# A Helical Minibinder Against a Fido Domain-Containing Protein

The surface that the binder covers is mostly helical, with a short strand and a few loop residues alongside. One helix presents a series of glutamates, while neighbouring segments contribute aromatic, aliphatic and charged side chains. This surface belongs to the target, a bacterial Fido domain-containing protein.

Target sequence: MARSGKSIIHYLSEAEIIAINEEMVSEFGGIHGVRDLTLLRSAIGRPQMSVGFQDAYKSLFDKAAALLHSIINNHPFLDGNKRTSLFSAISFLERNKWSVEFKRKEAVKFTRKAHNEDYSVEQISKWLKEHSVKISP

The starting minibinder has 85 residues. Its first helix lies along the target, and an acidic loop leads into its second helix.

Starting sequence: DYYEEAVKAYKKFKKDYKKVIKLEVRYLIIRLWYSDDDDDDDDTKKELKKVDKKIKKAEKKLKKSAKKFKKAYNKYVKYLLKKQQ

A model of the two together, with the target as the first chain:
Amino acid sequence: MARSGKSIIHYLSEAEIIAINEEMVSEFGGIHGVRDLTLLRSAIGRPQMSVGFQDAYKSLFDKAAALLHSIINNHPFLDGNKRTSLFSAISFLERNKWSVEFKRKEAVKFTRKAHNEDYSVEQISKWLKEHSVKISP
Amino acid sequence: DYYEEAVKAYKKFKKDYKKVIKLEVRYLIIRLWYSDDDDDDDDTKKELKKVDKKIKKAEKKLKKSAKKFKKAYNKYVKYLLKKQQ
């Protein structure tokens, strides 16, 4: 801390993402539970992946998009995967000082398209950035 | 037993942490999923305030259980170090 003024990136834990899914299923319906723990852990780890001693996903938005993309496509939960993917990305960004804002209809359309049209991490990152503002005094 | 006390304190800390996360997610759902930007609902604003109060109460609980866990963990570690002597 005393050697560097750089911000630390705060990642979501497995427990936090499971809690997000539990809230999605409680609020919107479905069956509670992790369908595939290996695929869940793969999705959680993706934002922190390295290639050649460098982060595979460099910006906060690329990291959030990688998390969203992995959850929505890996389908690690029994239900609520689309909503869990979006709210996990939002929670990650907000923990890292970015407030996400959108209208419900836009978010529903976006998540449906991201899955059905196989959006890339880059496309998801752009959408998240366009809907985020930095939390600053 | 120091180990058993540390485990018990960790379980309470984890439960309190999960509660905070769930309430924060509920706040996001209300703010982002049920809010109408074109016509803000007074009932939605009241619900956000209620959830925010619950978050603050849950954060207070988490602060206490986190402190208890840190204390119990430190006692366990000190016991292990003394046992090595």

All structures and binding effects described here are computed predictions, not experimental measurements. Each design is made from the running best, initially the starting sequence, and is compared with it.

## Helix 1 and the loop that follows it

Design 1 combines the binder mutations I21M and L32Y. In a word, predicted binding is worse, and neither is kept. Both positions lie on helix 1. Methionine 21 retains the isoleucine's contacts with target E16 and A19 and also reaches A15. Where L32 rests against target I90 and F102, the tyrosine additionally touches F87 and V100 and forms hydrogen bonds to E94 and the V100 backbone.

Elsewhere, binder L28, I29 and W33 gain contacts, but binder Y17 stops leaning on target E16, and binder K22 loses its salt bridge to target E22. The new side chains may disturb how the helix sits, although the loss cannot be assigned to either one.

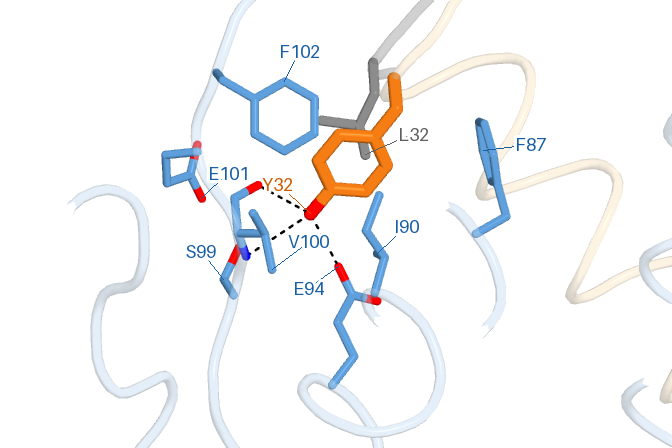
L32Y, with the old side chain in gray, the new one in orange, and target residues including F87, I90, E94, V100 and F102 in blue. Here and below, any dashes link polar atoms that lie close in one sampled model; the description keeps to bonds found in a majority of the models.

Design 2 makes the mutation D37E. Judged against the running best, it leaves predicted binding about the same and is not retained. This loop position has no steady contact with the target as either aspartate or glutamate, so lengthening the acidic side chain has little to act on.

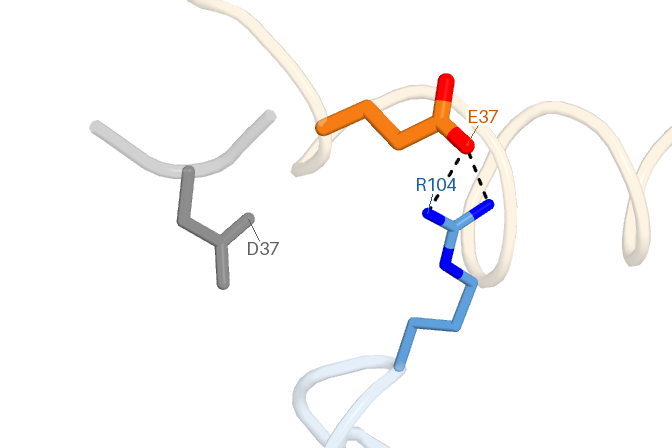
D37E near target R104, with the old binder laid onto the new pose.

Design 3 introduces K18V, which is expected to strengthen the complex. On helix 1, the lysine lies against target A19 and forms a salt bridge with target E22, whereas the valine only grazes A19. These contacts do not explain the gain, though exposed salt bridges often contribute little because water solvates both partners well. K18V is carried forward in the new running best.

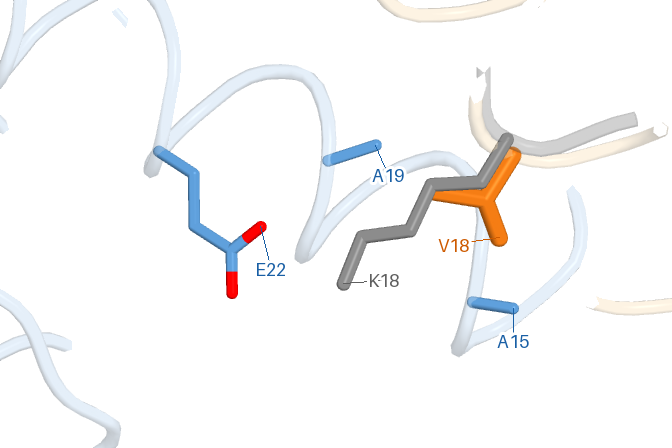
K18V beside target A15, A19 and E22.

Design 4 carries V7A, and the prediction is essentially unchanged binding. Neither valine nor alanine makes steady contact with the target from this early position in helix 1. Binder D36 picks up a contact with target K103, without evident benefit, and V7 stays.

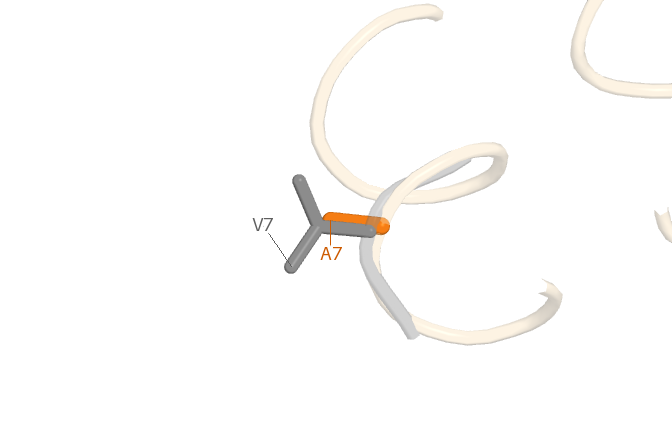
V7A, with no target residue close enough to be drawn.

Design 5 pairs I21L with L80K. Against the running best, it is predicted to lose on binding and is set aside. Position 80, on helix 2, has no steady target contact before or after. Leucine 21 touches target E16 and A19 just as isoleucine does, but binder Y17 loses its hydrogen bond and packing with E16, and binder K22 loses contact with A19. Leucine branches one carbon farther from the backbone than isoleucine, which may alter the local fit, although L80K could also contribute.

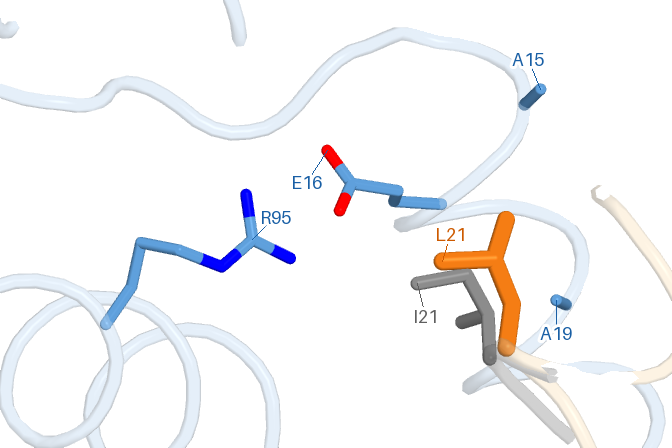
I21L among target A15, E16, A19 and R95.

## Around the C-terminal end of helix 1

Design 6 combines L28D and L32W. Summed up briefly, the prediction is far worse, and both leucines stay. In the running best, binder L28 sits against target F87 and I90, and binder L32 against target I90, E101 and F102. The mutant cannot be placed reliably on the target, so its contacts are unknown. A carboxylate is costly to bury against such a nonpolar patch, and tryptophan may be too bulky for it; either or both could account for the result.

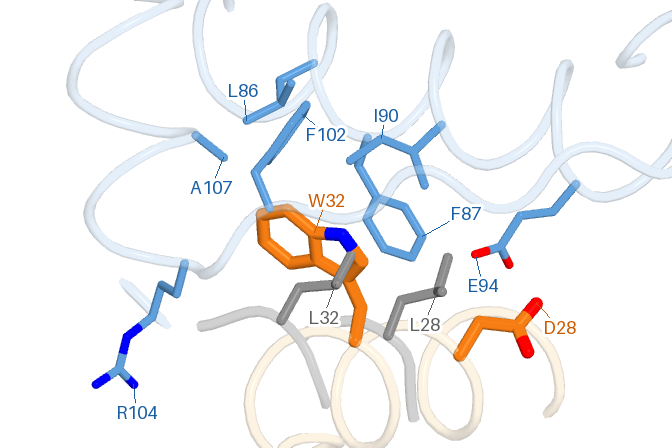
L28D and L32W with target residues including L86, F87, I90, E94 and F102.

Design 7 applies D37E to the binder that now contains V18. Compared with the running best, it confers no appreciable change in modelled binding. Once more, neither loop side chain holds a steady target contact, and the aspartate remains.

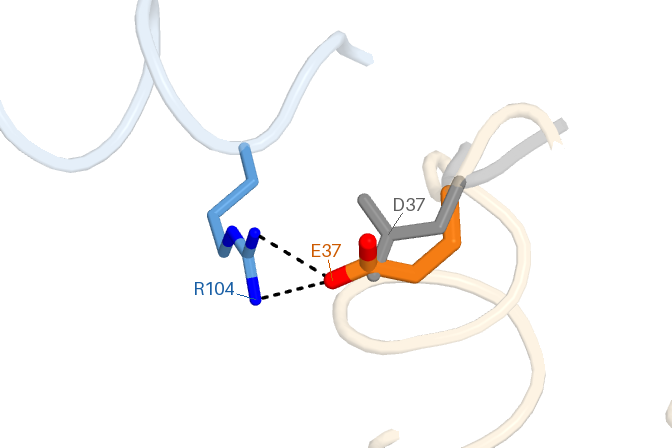
D37E with target R104.

Design 8 brings together R31Y and Y34F, which are expected to weaken the complex greatly. Before mutation, binder R31 forms salt bridges with target E94 and E101 and a hydrogen bond to the V100 backbone. Binder Y34 lies against target E27 and hydrogen-bonds to it. No trustworthy bound arrangement emerges for the mutant. Removing both the positive charge at 31 and the hydroxyl at 34 plausibly loosens this end of the helix, but their shares cannot be separated. Neither mutation is kept.

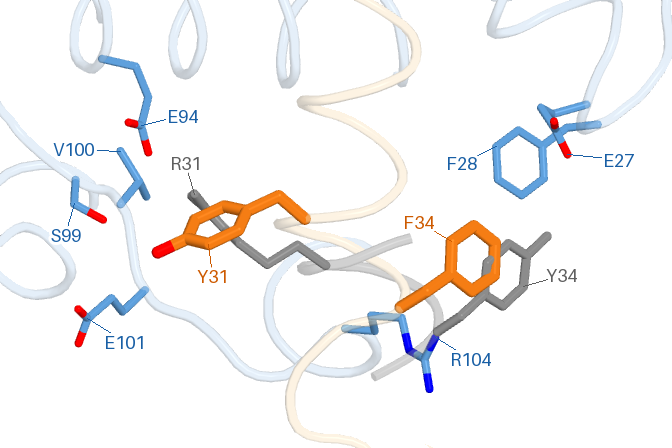
R31Y and Y34F with target residues including E27, F28, E94, V100 and E101.

## Along the contact face of helix 1

Design 9 contains I21L and R26Q, and the computed verdict is weaker binding than the running best. Leucine again preserves the contacts with target E16 and A19. Farther along the helix, the salt bridge from binder R26 to target E23 becomes a hydrogen bond from neutral glutamine. The lost charge pairing may matter, as may the change of shape shared with design 5. Both mutations are dropped.

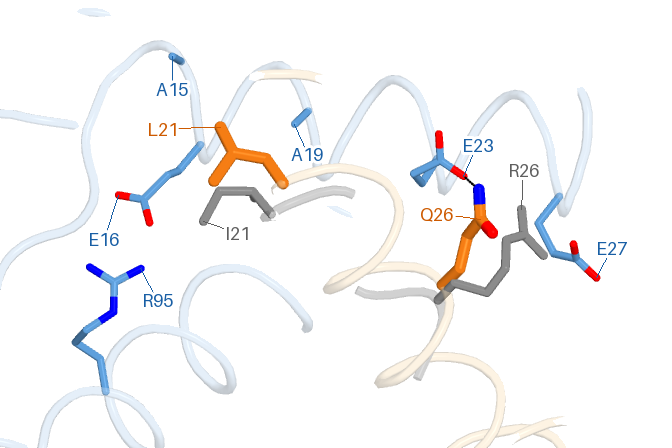
I21L and R26Q with target residues including E16, A19, E23 and E27.

Design 10 makes I21N alone. Set against the running best, it is expected to lose on binding, and it is not adopted. Asparagine keeps the contact with target E16 but gives up A19. Binder Y17 gains a hydrogen bond to target S13, while binder I29, two turns from the mutation, parts from target F28 and F87. A polar amide is probably a poor partner for the methyl group of A19, and the disturbance appears to spread along the helix.

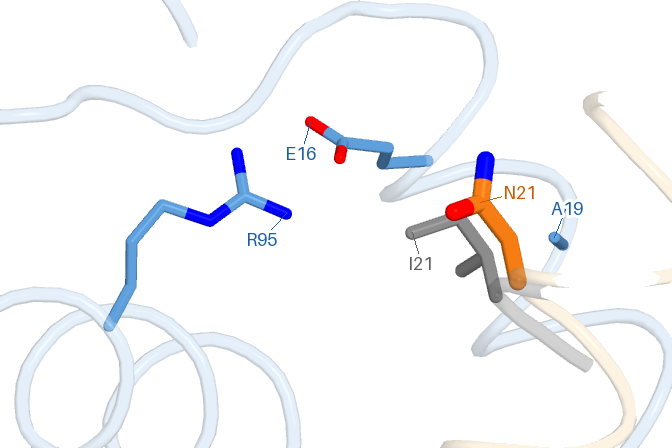
I21N beside target E16, A19 and R95.

Design 11 is the single mutation L32D. In short, predicted binding is far worse, and the leucine stays. Of its target partners I90, E101 and F102, the aspartate retains only F102. Binder W33 also loses F102, while binder L28 gains a contact with target E94. Here the large loss belongs to position 32 alone, suggesting that a short, charged side chain cannot replace leucine's hydrophobic packing.

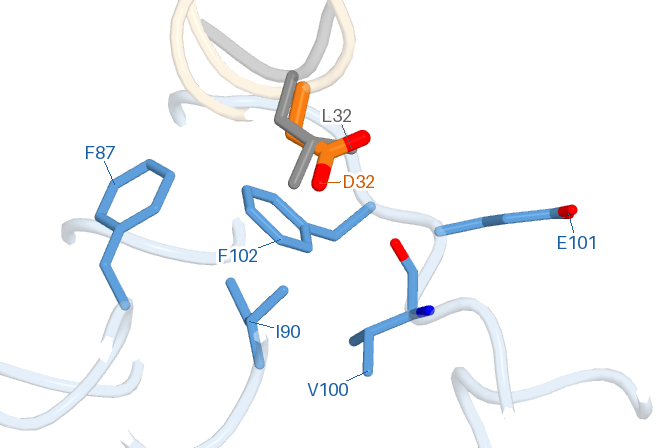
L32D among target F87, I90, V100, E101 and F102.

Design 12 combines Y17L and I21T. Judged against the running best, it confers improved predicted binding. Leucine 17 still rests on target E16, though without the tyrosine's hydrogen bond, and threonine 21 keeps both target E16 and A19. Binder K14 now meets target A15, and binder W33 reaches target L86.

Like isoleucine, threonine branches at its beta carbon; methionine, leucine and asparagine do not. A preference for beta branching would therefore fit every variant at position 21, but Y17L could equally supply the gain. Both mutations join K18V in the running best.

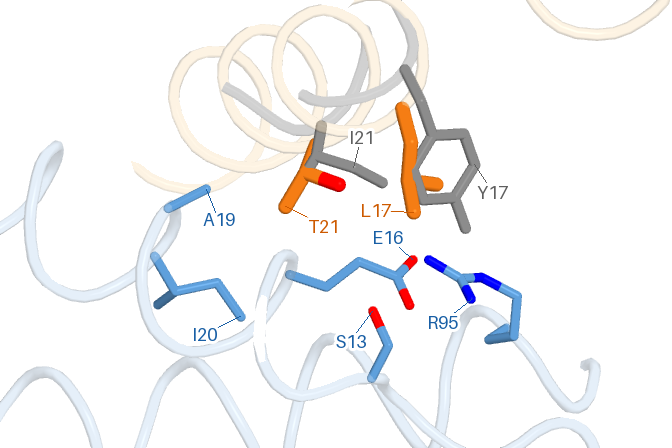
Y17L and I21T with target S13, E16, A19, I20 and R95.

## The centre of the interface and its periphery

Design 13 pairs V25M with D37E and is expected to leave the complex about as stable as before. In the middle of helix 1, valine touches target I20 and E23, and the longer methionine extends to M24 and F87 as well. Binder E37 contacts target K103, where the aspartate has no steady partner. However, binder K22 loses its packing with target E23, and binder W33 with target L86. The gains and losses may offset each other, and neither mutation is kept.

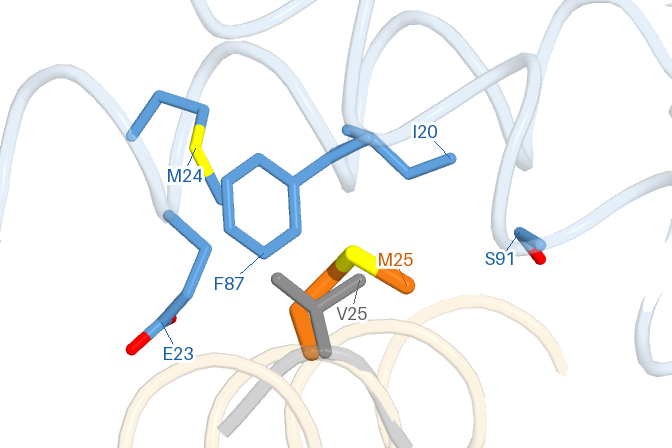
V25M with target I20, E23, M24, F87 and S91.

Design 14 isolates V25M, and the prediction is again about level with the running best. Methionine adds the same contacts with target M24 and F87, with the same losses at binder K22 and W33, while binder D36 now touches target R104. The site seems to have room for a longer nonpolar side chain without rewarding it, and V25 remains.

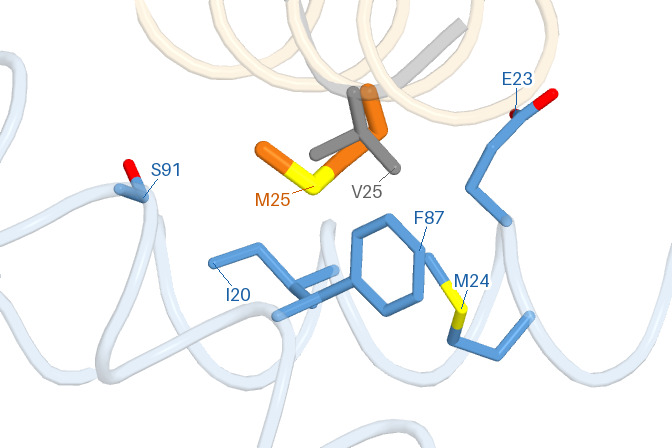
V25M amid target I20, E23, M24, F87 and S91.

Design 15 makes D37E by itself. Against the running best, it is predicted to tie. This time the glutamate forms a salt bridge with target R104 that the aspartate lacks, while binder W33 loses target L86. A charge pair made from a presumably flexible loop may be worth little, and the mutation is not carried forward.

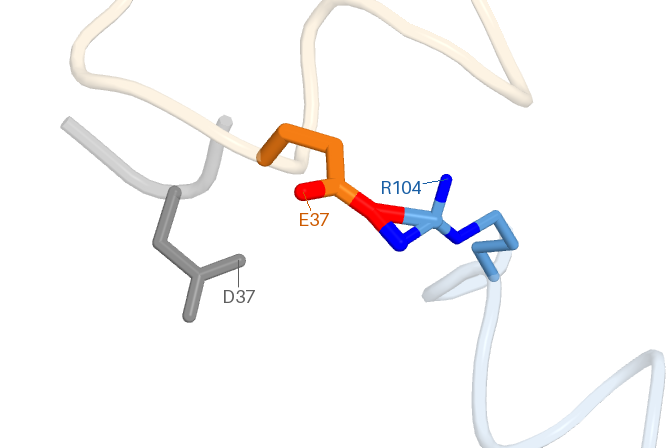
D37E and target R104, with the old binder superimposed on the new pose.

Design 16 introduces E47Q. Its predicted effect is, in a word, neutral. Position 47 lies on helix 2 and does not steadily engage the target as either an acid or an amide, which probably explains why its charge matters so little. The running best stands.

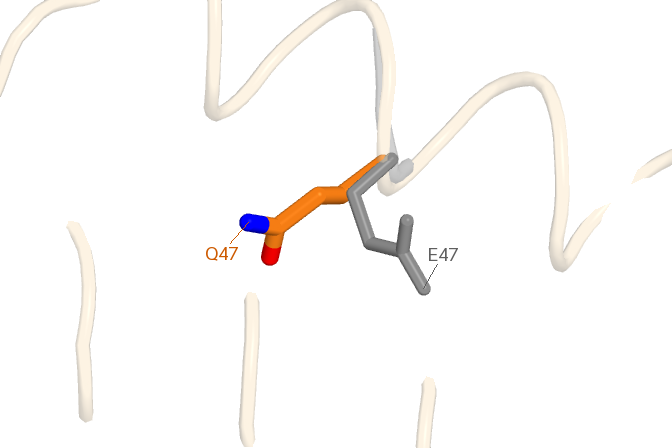
E47Q, with no target residue near enough to appear.

Design 17 carries D36P. Relative to the running best, it confers essentially no change in computed binding and is not kept. Proline removes a charge and restricts the loop backbone, but neither it nor the aspartate holds a lasting contact with the target here.

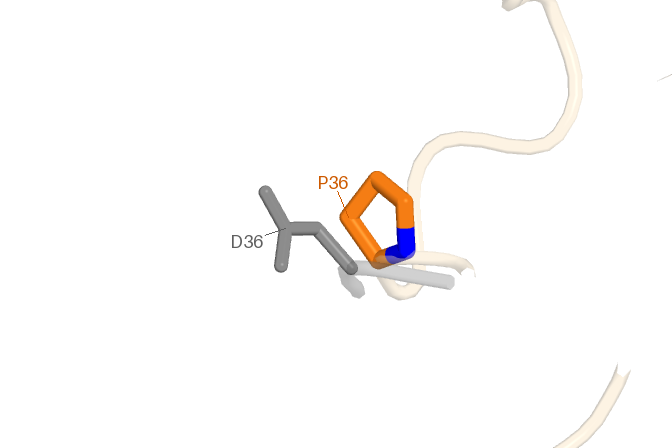
D36P, with no target residue within drawing distance.

Design 18 combines R31A and Y34N, which are expected to weaken the complex severely. The links from binder R31 to target E94, E101 and V100 disappear, as do those from binder Y34 to target E27, and the binder adopts a different pose. There, alanine 31 touches target V108 and hydrogen-bonds through its backbone to target R112, while asparagine 34 only brushes target K82. Together with design 8, this suggests that R31, Y34 or both help to position the helix. The original pair is retained.

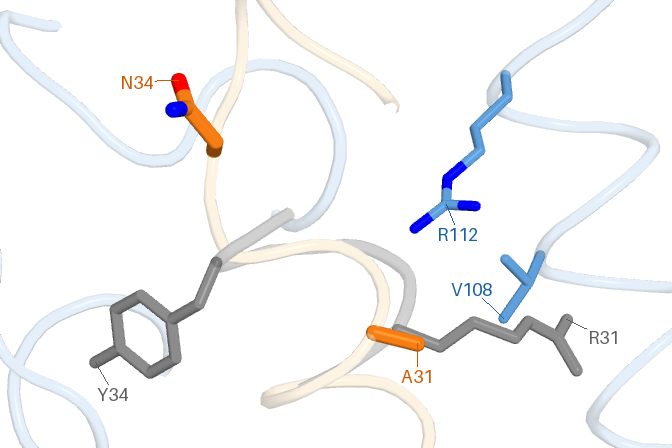
R31A and Y34N with target V108 and R112, the old binder laid onto the new pose.

Design 19 joins V25M with S65T, and predicted binding is about equal to that of the running best. Methionine again adds target M24 and F87 to the valine's contacts with I20 and E23. Position 65, on helix 2, has no steady target partner as serine or threonine. The result agrees with a tolerant site at position 25, and neither mutation is adopted.

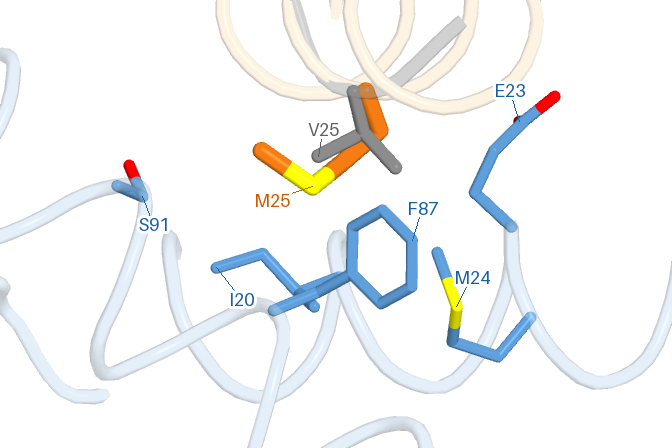
V25M beside target I20, E23, M24, F87 and S91.

## The interface as a whole

The overall best is design 12, which carries Y17L, K18V and I21T. It is predicted to bind far better than the starting design, and its interface is modelled with confidence.

Final sequence: DYYEEAVKAYKKFKKDLVKVTKLEVRYLIIRLWYSDDDDDDDDTKKELKKVDKKIKKAEKKLKKSAKKFKKAYNKYVKYLLKKQQ

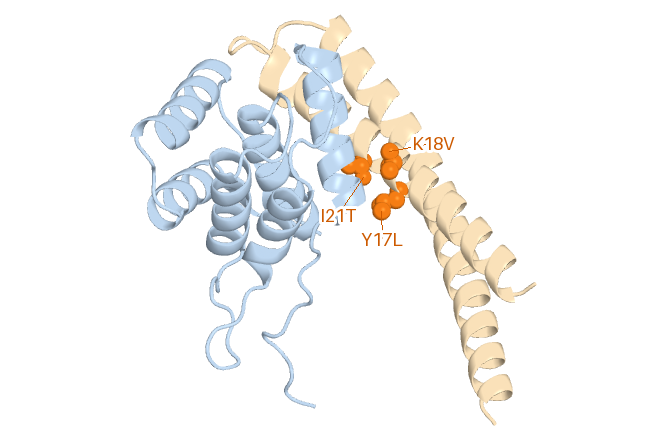
The whole final complex, with the target in pale blue, the binder in pale orange and the side chains that differ from the start as orange spheres.

The predictions favor a helix that lays nonpolar side chains across the patch formed by target F28, F87, I90 and F102. Binder L28, I29, L32 and W33 supply this packing. The evidence is most direct for leucine at 32, while the roles of I29 and W33 rest on contacts alone. Beside them, position 25 accepts valine or methionine.

Around this core, the favored binder meets the target's glutamates with positive charges and hydrogen-bond donors: binder R31 with target E94 and E101, binder Y34 with target E27, and binder K22 with target E22. Binder E24 adds the reverse pairing with target R95. Near target E16 and A19, the predictions favor compact, uncharged binder residues: valine at 18, and leucine at 17 together with beta-branched threonine at 21.

The changes to avoid are aspartate at 32, aspartate at 28 combined with tryptophan at 32, and replacement of R31 and Y34 together. Asparagine at 21 is also disfavored, as, less certainly, are leucine or methionine there and tyrosine at 32. Extra contacts from the loop bring no predicted benefit, so the priority is to preserve the hydrophobic fit of helix 1 and the polar partners that flank it.